# Fitting a minibinder to a universal stress protein

A phenylalanine on one strand of a universal stress protein from Enterococcaceae offered a flat, greasy ring right beside a charged glutamate. That protein was the target for a helical minibinder of 70 residues, edited one replacement at a time. All structures and changes in binding described here came from computation, not from measurement.

Target sequence: MLEAQEYRSILVGTDGSEQAQQAFEKAVSVAKRNNAEIVVAHIIENKLYGGTMAFSTFSPDVVQEETNQAKELLESYKKIAKDLGYDRVKVTLEFGSPKVMMATELPEKYNTDLIMVGQSGLNAVERLVMGSVSDHIIRTAPCDVLVVRPE

Starting binder: DEDEEFEREAIRKRILYRMRLLKEALENGKLSISEVKIGLEKVLKIAEKFKNDEREELVEEFERELDKLQ

In silico complex, binder last:
């Protein structure tokens, strides 16, 4: 009985930022060592601001443009992984609360056993401050969480 | 193809999420039932790309959720 694959399914969230891309590149490195599937999720959160705001954002043209931009972003991640030599990457566009999606819904859906998140940092005094989504994931996720520090 | 499937699923997920937000807003008193019905009409405008039976399924699911709020 020789070796066990520690991780089989890695979940990475992205908002298109440089920090999210750095977290993903590290996820590729981890996935290679584990032969793991990576799921890259982009989560769009639409908020209601009373009755008027609930109705003003439903233009089909705006919805189509937002969908196209999200698709392009997610496809760029598949290209990054391919350039790094890894092809077990799935992408998904989701709508909801990033906290709930990353900590609860997506891990259940994909049987996630590692969540990789970027860290939100500011200046030297605040470099240890975590983003509210990352903090929530660490507190509530059903599996291991790896926080990727910015370079 | 895969691109068309991605777009269809994304739009479906968006519609379902917006319906959930409308339901939650009604439950929390942030919207009246008349405002929720107006919101639903706008959400279904986005669904014009779907076949009629797909739109009807979405509406039926939403109406079931609203009935639970009586």
């Amino acid at each position: 009985m020789l070796e066990a694959q520690e991780y089989r399914s890695i979940l990475v969230g992205t908002d298109g930022s440089e920090q999210a891309q750095q977290a993903f590149e590290k996820a590729v490195s981890v996935a290679k060592r584990n032969n793991a599937e990576i799921v890259v999720a982009h989560i769009i959160e639409n908020k209601l601001y009373g009755g008027t705001m609930a109705f003003s954002t439903f233009s089909p043209d705006v919805v189509q443009e937002e969908t196209n931009q999200a698709k392009e972003l997610l496809e760029s991640y598949k290209k990054i992984a391919k350039d790094l030599g890894y092809d077990r990457v799935k992408v998904t566009l989701e709508f909801g609360s990033p906290k709930v999606m990353m900590a609860t819904e997506l891990p259940e859906k994909y049987n996630t056993d590692l969540i990789m998140v970027g860290q939100s940092g500011l200046n030297a005094v605040e470099r240890l401050v975590m983003g509210s989504v990352s903090d929530h994931i660490i507190r509530t996720a059903p599996c291991d969480v790896l926080v990727v520090r910015p370079e | 193809d895969e691109d068309e499937e991605f777009e269809r699923e994304a739009i479906r997920k968006r519609i379902l999420y917006r319906m959930r937000l409308l339901k939650e807003a009604l439950e929390n008193g942030k919207l009246s039932i008349s405002e929720v019905k107006i919101g639903l009409e706008k959400v279904l405008k986005i669904a014009e790309k779907f076949k009629n039976d797909e739109r009807e399924e979405l509406v039926e699911e939403f109406e079931r959720e609203l009935d639970k709020l009586q």

In the starting model, K13, R14 and Y17 on the binder's first helix gathered around that phenylalanine, the target's F95. The binder's second helix lay against the target's loop residue F55 and helical residues V63 and Q64.

## Step 1: K13G

The K13G variant was compared with the starting design, and its predicted binding was worse. The binder's lysine had hydrogen-bonded to the target's T92 and L93 backbone, formed a salt bridge with E94 and rested on F95. Glycine has no side chain for such work and tends to destabilize helices, which may be why the variant could not be placed reliably.

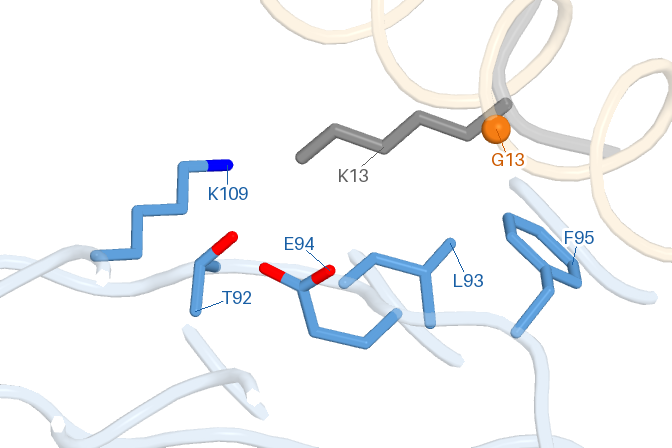
K13G, with the old residue in gray, the new one in orange, and target residues T92, L93, E94, F95 and K109 in blue. These views use one predicted model apiece and draw its polar contacts as dashes; the text counts only contacts that most of the models share.

## Step 2: I46V

I46V, placed in the starting design, seemed favorable to predicted binding. On the second helix, isoleucine had touched only the target's V63, whereas valine met F58, S59 and P60 as well. The binder's K49 also gained contact with P60. The shorter side chain probably let the helix settle closer, and this became the best design so far.

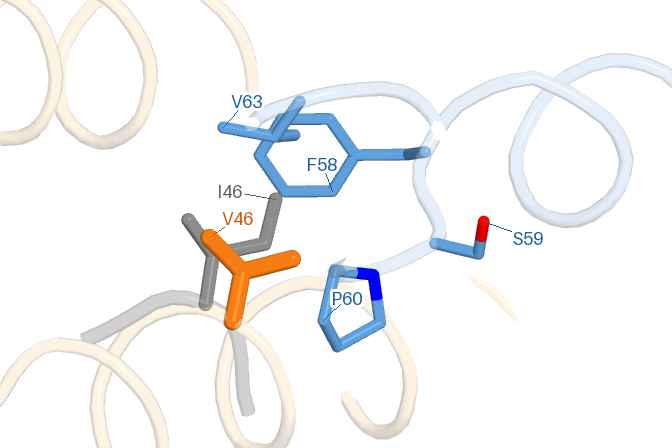
I46V beside target residues F58, S59, P60 and V63.

## Step 3: I38E

With I38E present, the binder's hold was expected to stay about the same. Although I38 had initially touched the target's F55, it had no steady partner in the best design so far, and glutamate found none either. This second-helix position apparently tolerated a charge, but the replacement was not kept.

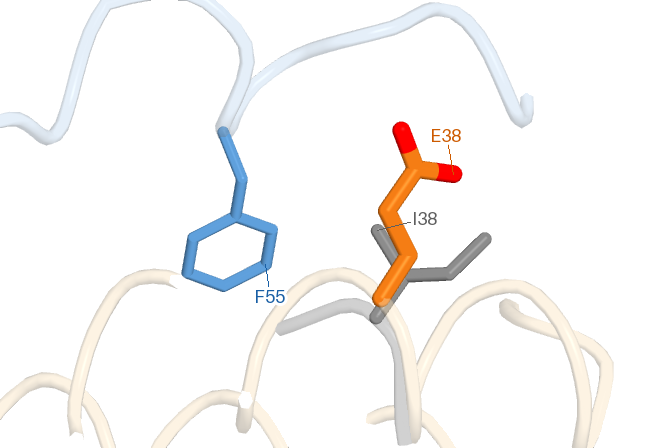
I38E with the target's F55.

## Step 4: Y17L

Y17L was judged far worse in predicted binding than the best design so far. The first-helix tyrosine had lain against the target's N46, F95 and G96, and with leucine no convincing complex emerged. A broad ring may cover this patch in a way that a shorter, branched chain cannot.

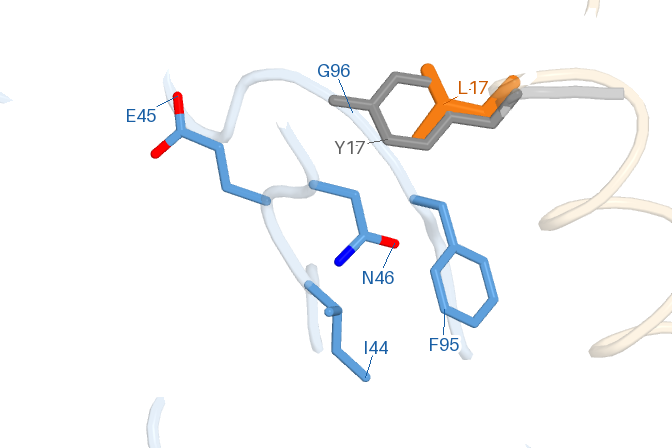
Y17L near target residues N46, F95 and G96.

## Step 5: F6M

F6M appeared highly unfavorable to modelled binding. Early in the first helix, F6 had nestled against the target's K71, L74 and L93, while the methionine variant had no dependable bound position. Methionine is also hydrophobic, so the ring's shape and rigidity were likely what mattered.

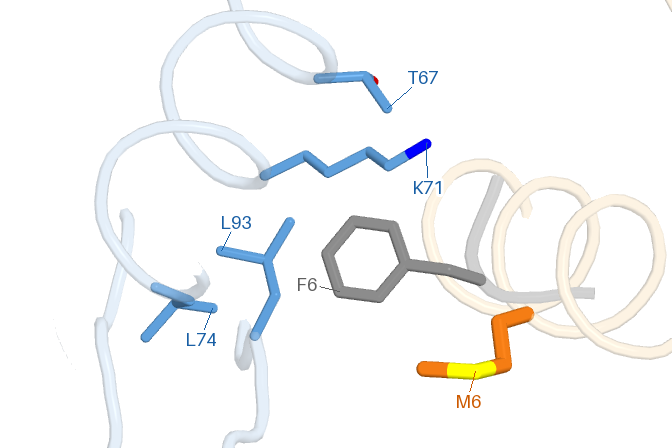
F6M laid onto the earlier design's pose, with target residues K71, L74 and L93.

## Step 6: K13E

Once K13E was in place, the binder's grip was predicted to loosen sharply. Lysine had paired with the target's E94 and donated a hydrogen bond to the L93 backbone. Glutamate can do neither, and the variant's placement was uncertain. Repulsion from E94 plausibly outweighed any attraction to the target's nearby K109.

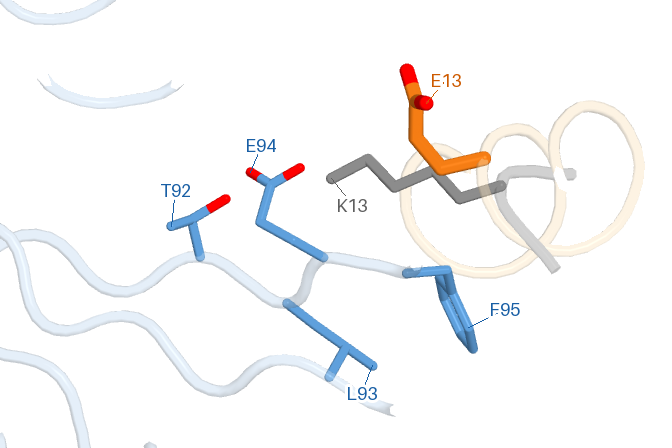
K13E with target residues T92, L93, E94 and F95.

## Step 7: K42I

Set against the best design so far, K42I was computed to bind far worse. This second-helix lysine had leaned on the target's F55 and hydrogen-bonded to its backbone. Isoleucine lacks both the reach and the amino group, a possible reason why no trustworthy arrangement was found.

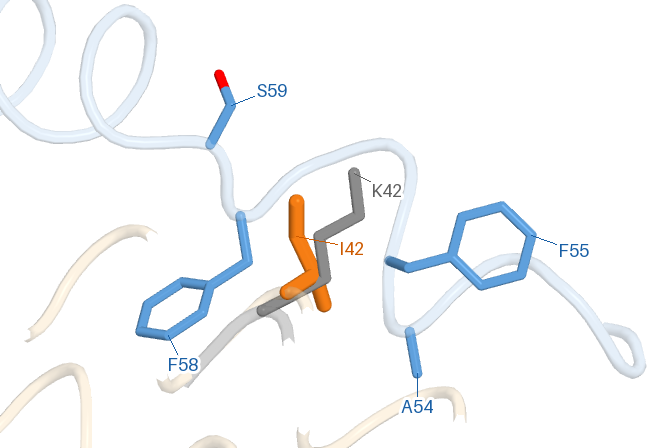
K42I overlaid on the earlier design's pose, near target residues F55 and F58.

## Step 8: L21I

The prediction made L21I look strongly unfavorable to binding. The first-helix leucine had touched the target's loop residue L48, but its isomer left the docking unresolved. Isoleucine branches right next to the backbone, which may have fitted poorly here.

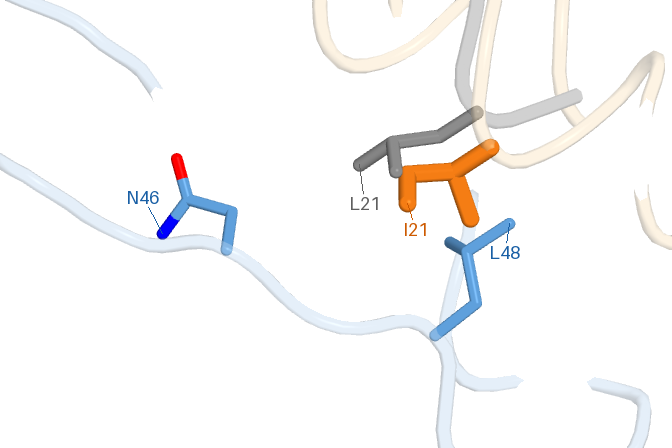
L21I superimposed on the earlier design's pose, with target residues N46 and L48.

## Step 9: F6I

With F6I, the modelled hold on the target weakened greatly. The ring that had met the target's K71, L74 and L93 was gone, and no clear binding mode remained. As with methionine, hydrophobicity alone seemed insufficient.

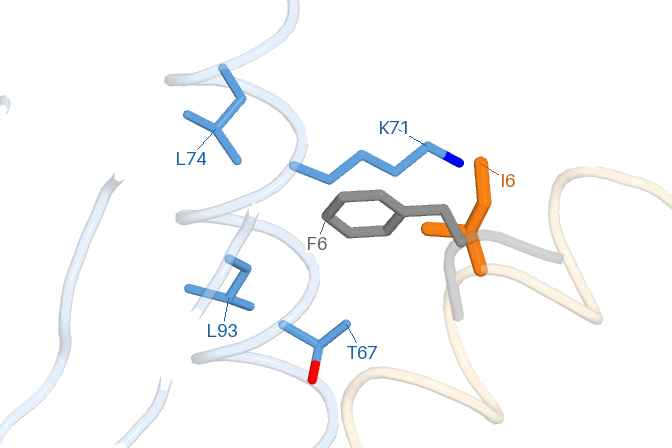
F6I beside target residues T67, K71, L74 and L93.

## Step 10: K42V

The K42V variant was assessed next, and its predicted binding was far worse. Valine cannot reproduce lysine's hydrogen bond to the target's F55 backbone, and the complex was again poorly defined. Both replacements at this position suggested a need for a long side chain with a polar tip.

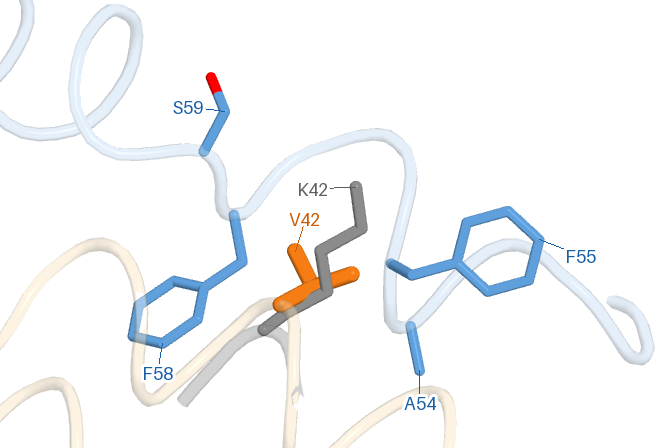
K42V laid onto the earlier design's pose, with target residues A54, F55, F58 and S59.

## Step 11: K13R

K13R, when placed in the best design so far, seemed very unfavorable to computed binding. Arginine kept the positive charge, yet gave no reliable fit. Its broad tip may not suit the spot where lysine engaged the target's L93 backbone, E94 and F95 together.

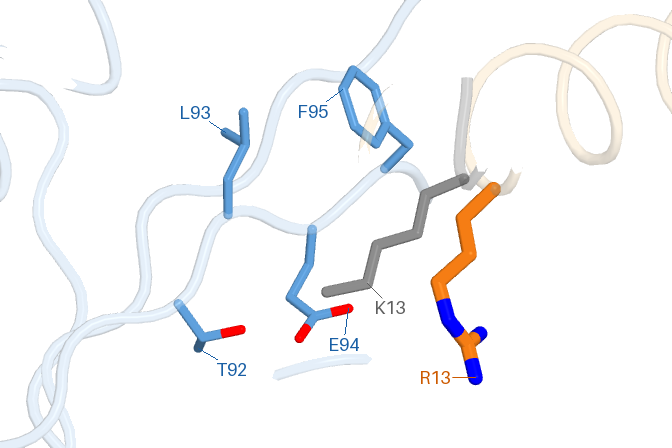
K13R overlaid on the earlier design's pose, beside target residues T92, L93, E94 and F95.

## Step 12: Y17F

With Y17F present, the binder was expected to lose much of its hold. Only a hydroxyl was removed, yet the model no longer settled on a bound position. Tyrosine's packing against the target's N46, F95 and G96 did not explain so large a loss. Leucine also lacked the hydroxyl, so that group may matter in addition to the ring.

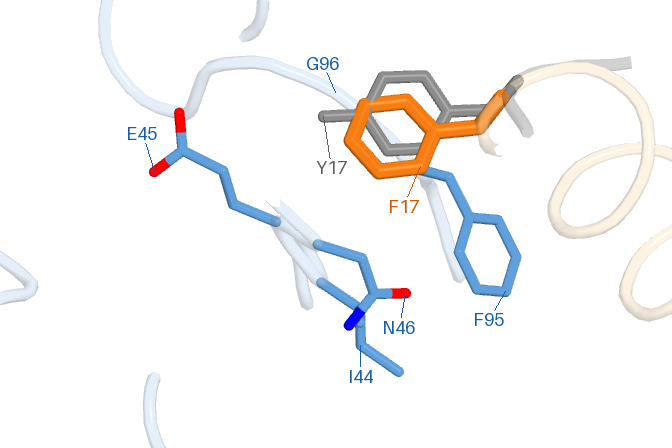
Y17F superimposed on the earlier design's pose, near target residues E45, N46, F95 and G96.

## Step 13: K49V

K49V was judged roughly equivalent to the best design so far in predicted binding. Lysine and valine both touched the target's P60 from the second helix, suggesting that this contact needed only some hydrocarbon. K49 stayed.

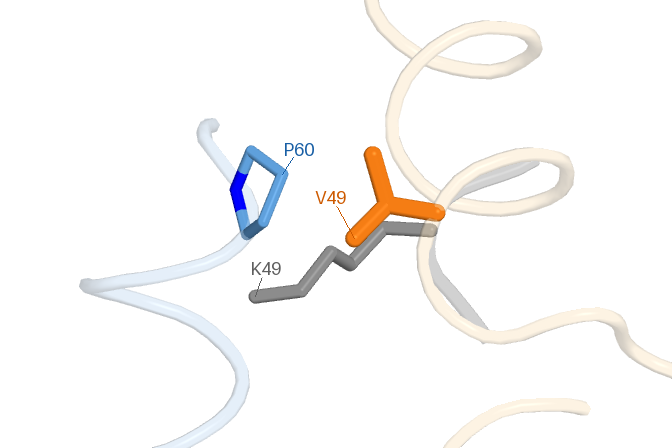
K49V next to the target's P60.

## Step 14: E56V

E56V appeared to favor binding in the model. Neither residue at this third-helix position made steady contact with the target. Elsewhere, the binder's R14 lost a hydrogen bond to the target's T67, and its Y17 lost contact with the target's N46, so the contacts did not account for the gain. I46V+E56V became the best design so far.

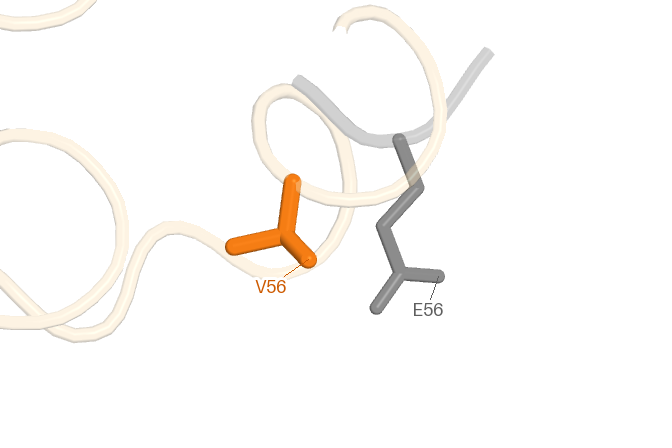
E56V, with no target residue close enough to be drawn.

## Step 15: L21Q

Provided L21Q was present, the binder's hold was predicted to tighten. Glutamine preserved leucine's contact with the target's L48 and added a hydrogen bond to the N46 backbone, the likely source of the gain. Like leucine, and unlike isoleucine, it is unbranched next to the backbone. The design carried forward was I46V+E56V+L21Q.

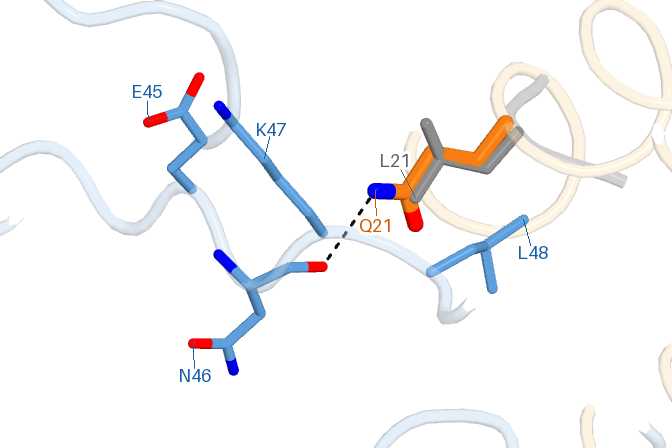
L21Q with target residues E45, N46, K47 and L48.

## Step 16: L31F

Weighed against the best design so far, L31F came out about equal in computed binding. From a binder loop, leucine had touched the target's F55, and phenylalanine reached L48, Y49 and G50 too. However, the binder's F50 lost contact with the target's V63, perhaps cancelling the benefit. L31 was retained.

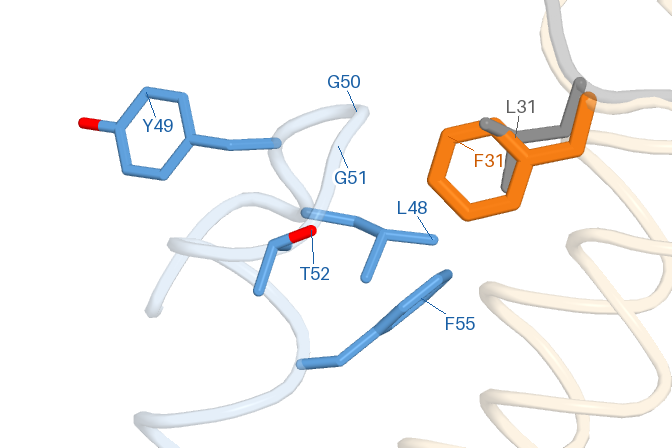
L31F among target residues L48, Y49, G50 and F55.

## Step 17: E35F

E35F seemed unfavorable to predicted binding. The second-helix glutamate had only grazed the target's M53 and F55. Phenylalanine packed against F55, but the binder's F50 again parted from the target's V63. The added bulk may have shifted the helix, and the replacement was dropped.

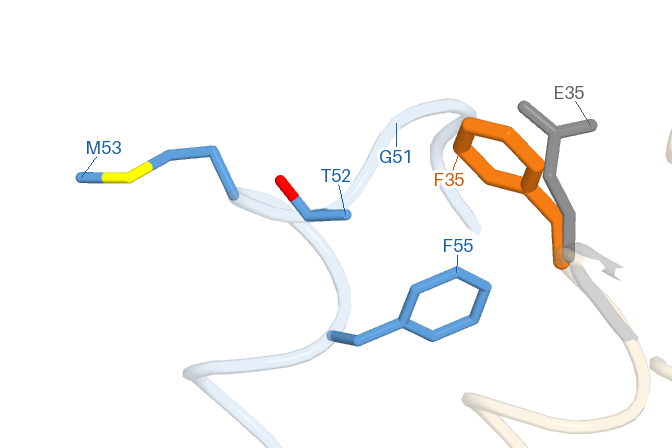
E35F near target residues M53 and F55.

## Step 18: R14F

With R14F in place, the binder's grip was expected to loosen. Phenylalanine kept this first-helix position against the target's F58, V63 and F95 but gave up the salt bridge to E66.

Other contacts rearranged. The binder's R18 traded packing on the target's L48 for a hydrogen bond to the N46 backbone, its L22 and K42 picked up the target's F58, and its V46 lost F58 and S59. The missing charge pair and poorer seating of V46 probably outweighed the gains, and R14 stayed.

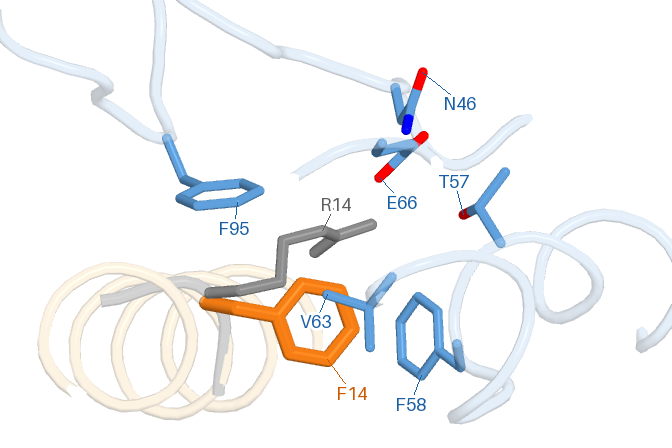
R14F with target residues F58, V63, E66 and F95.

## Step 19: L31N

The L31N variant was compared with the best design so far, and its predicted binding was about the same. Asparagine still touched the target's F55. The binder's R14 and K42 gained packing on the target's E66 and S56, respectively, while its R18 lost the target's L48. This loop position seemed to accept polar and hydrophobic residues alike, and the replacement was not adopted.

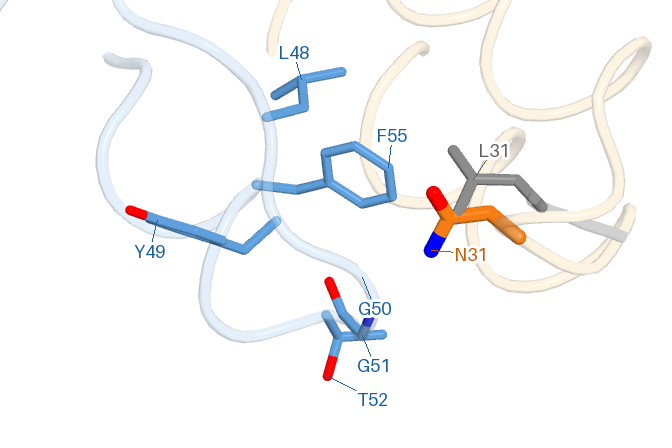
L31N beside target residues L48, Y49, G50 and F55.

## What this target wants from a binder

The best design overall was I46V+E56V+L21Q, predicted to bind far better than the start, with a confidently modelled interface.

Final binder: DEDEEFEREAIRKRILYRMRQLKEALENGKLSISEVKIGLEKVLKVAEKFKNDERVELVEEFERELDKLQ

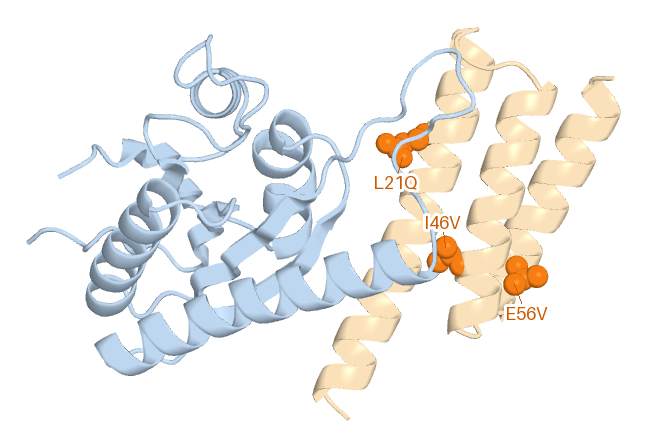
The final complex, with the target in pale blue, the binder in pale orange, and the side chains changed by I46V+E56V+L21Q as orange spheres.

On the binder's first helix, the predictions favored phenylalanine at 6 against the target's K71, L74 and L93. Around the target's F95 they favored lysine at 13, arginine at 14 and tyrosine at 17, with the positive charges meeting the target's E94 and E66. At binder position 21 they preferred glutamine, which could both pack and hydrogen-bond to the target's loop.

On the second helix, they favored a compact valine at 46 against the target's F58, S59, P60 and V63. Lysine was preferred at binder position 42, although it made no steady contact in the final model. Valine at 56 helped from outside the interface for unclear reasons, while binder positions 31, 38 and 49 tolerated what was tried.

The predictions argued against isoleucine at binder position 21, isoleucine or valine at 42, and phenylalanine at 14 or 35. They also warned against trusting chemical resemblance, since even K13R and Y17F were very costly in the models.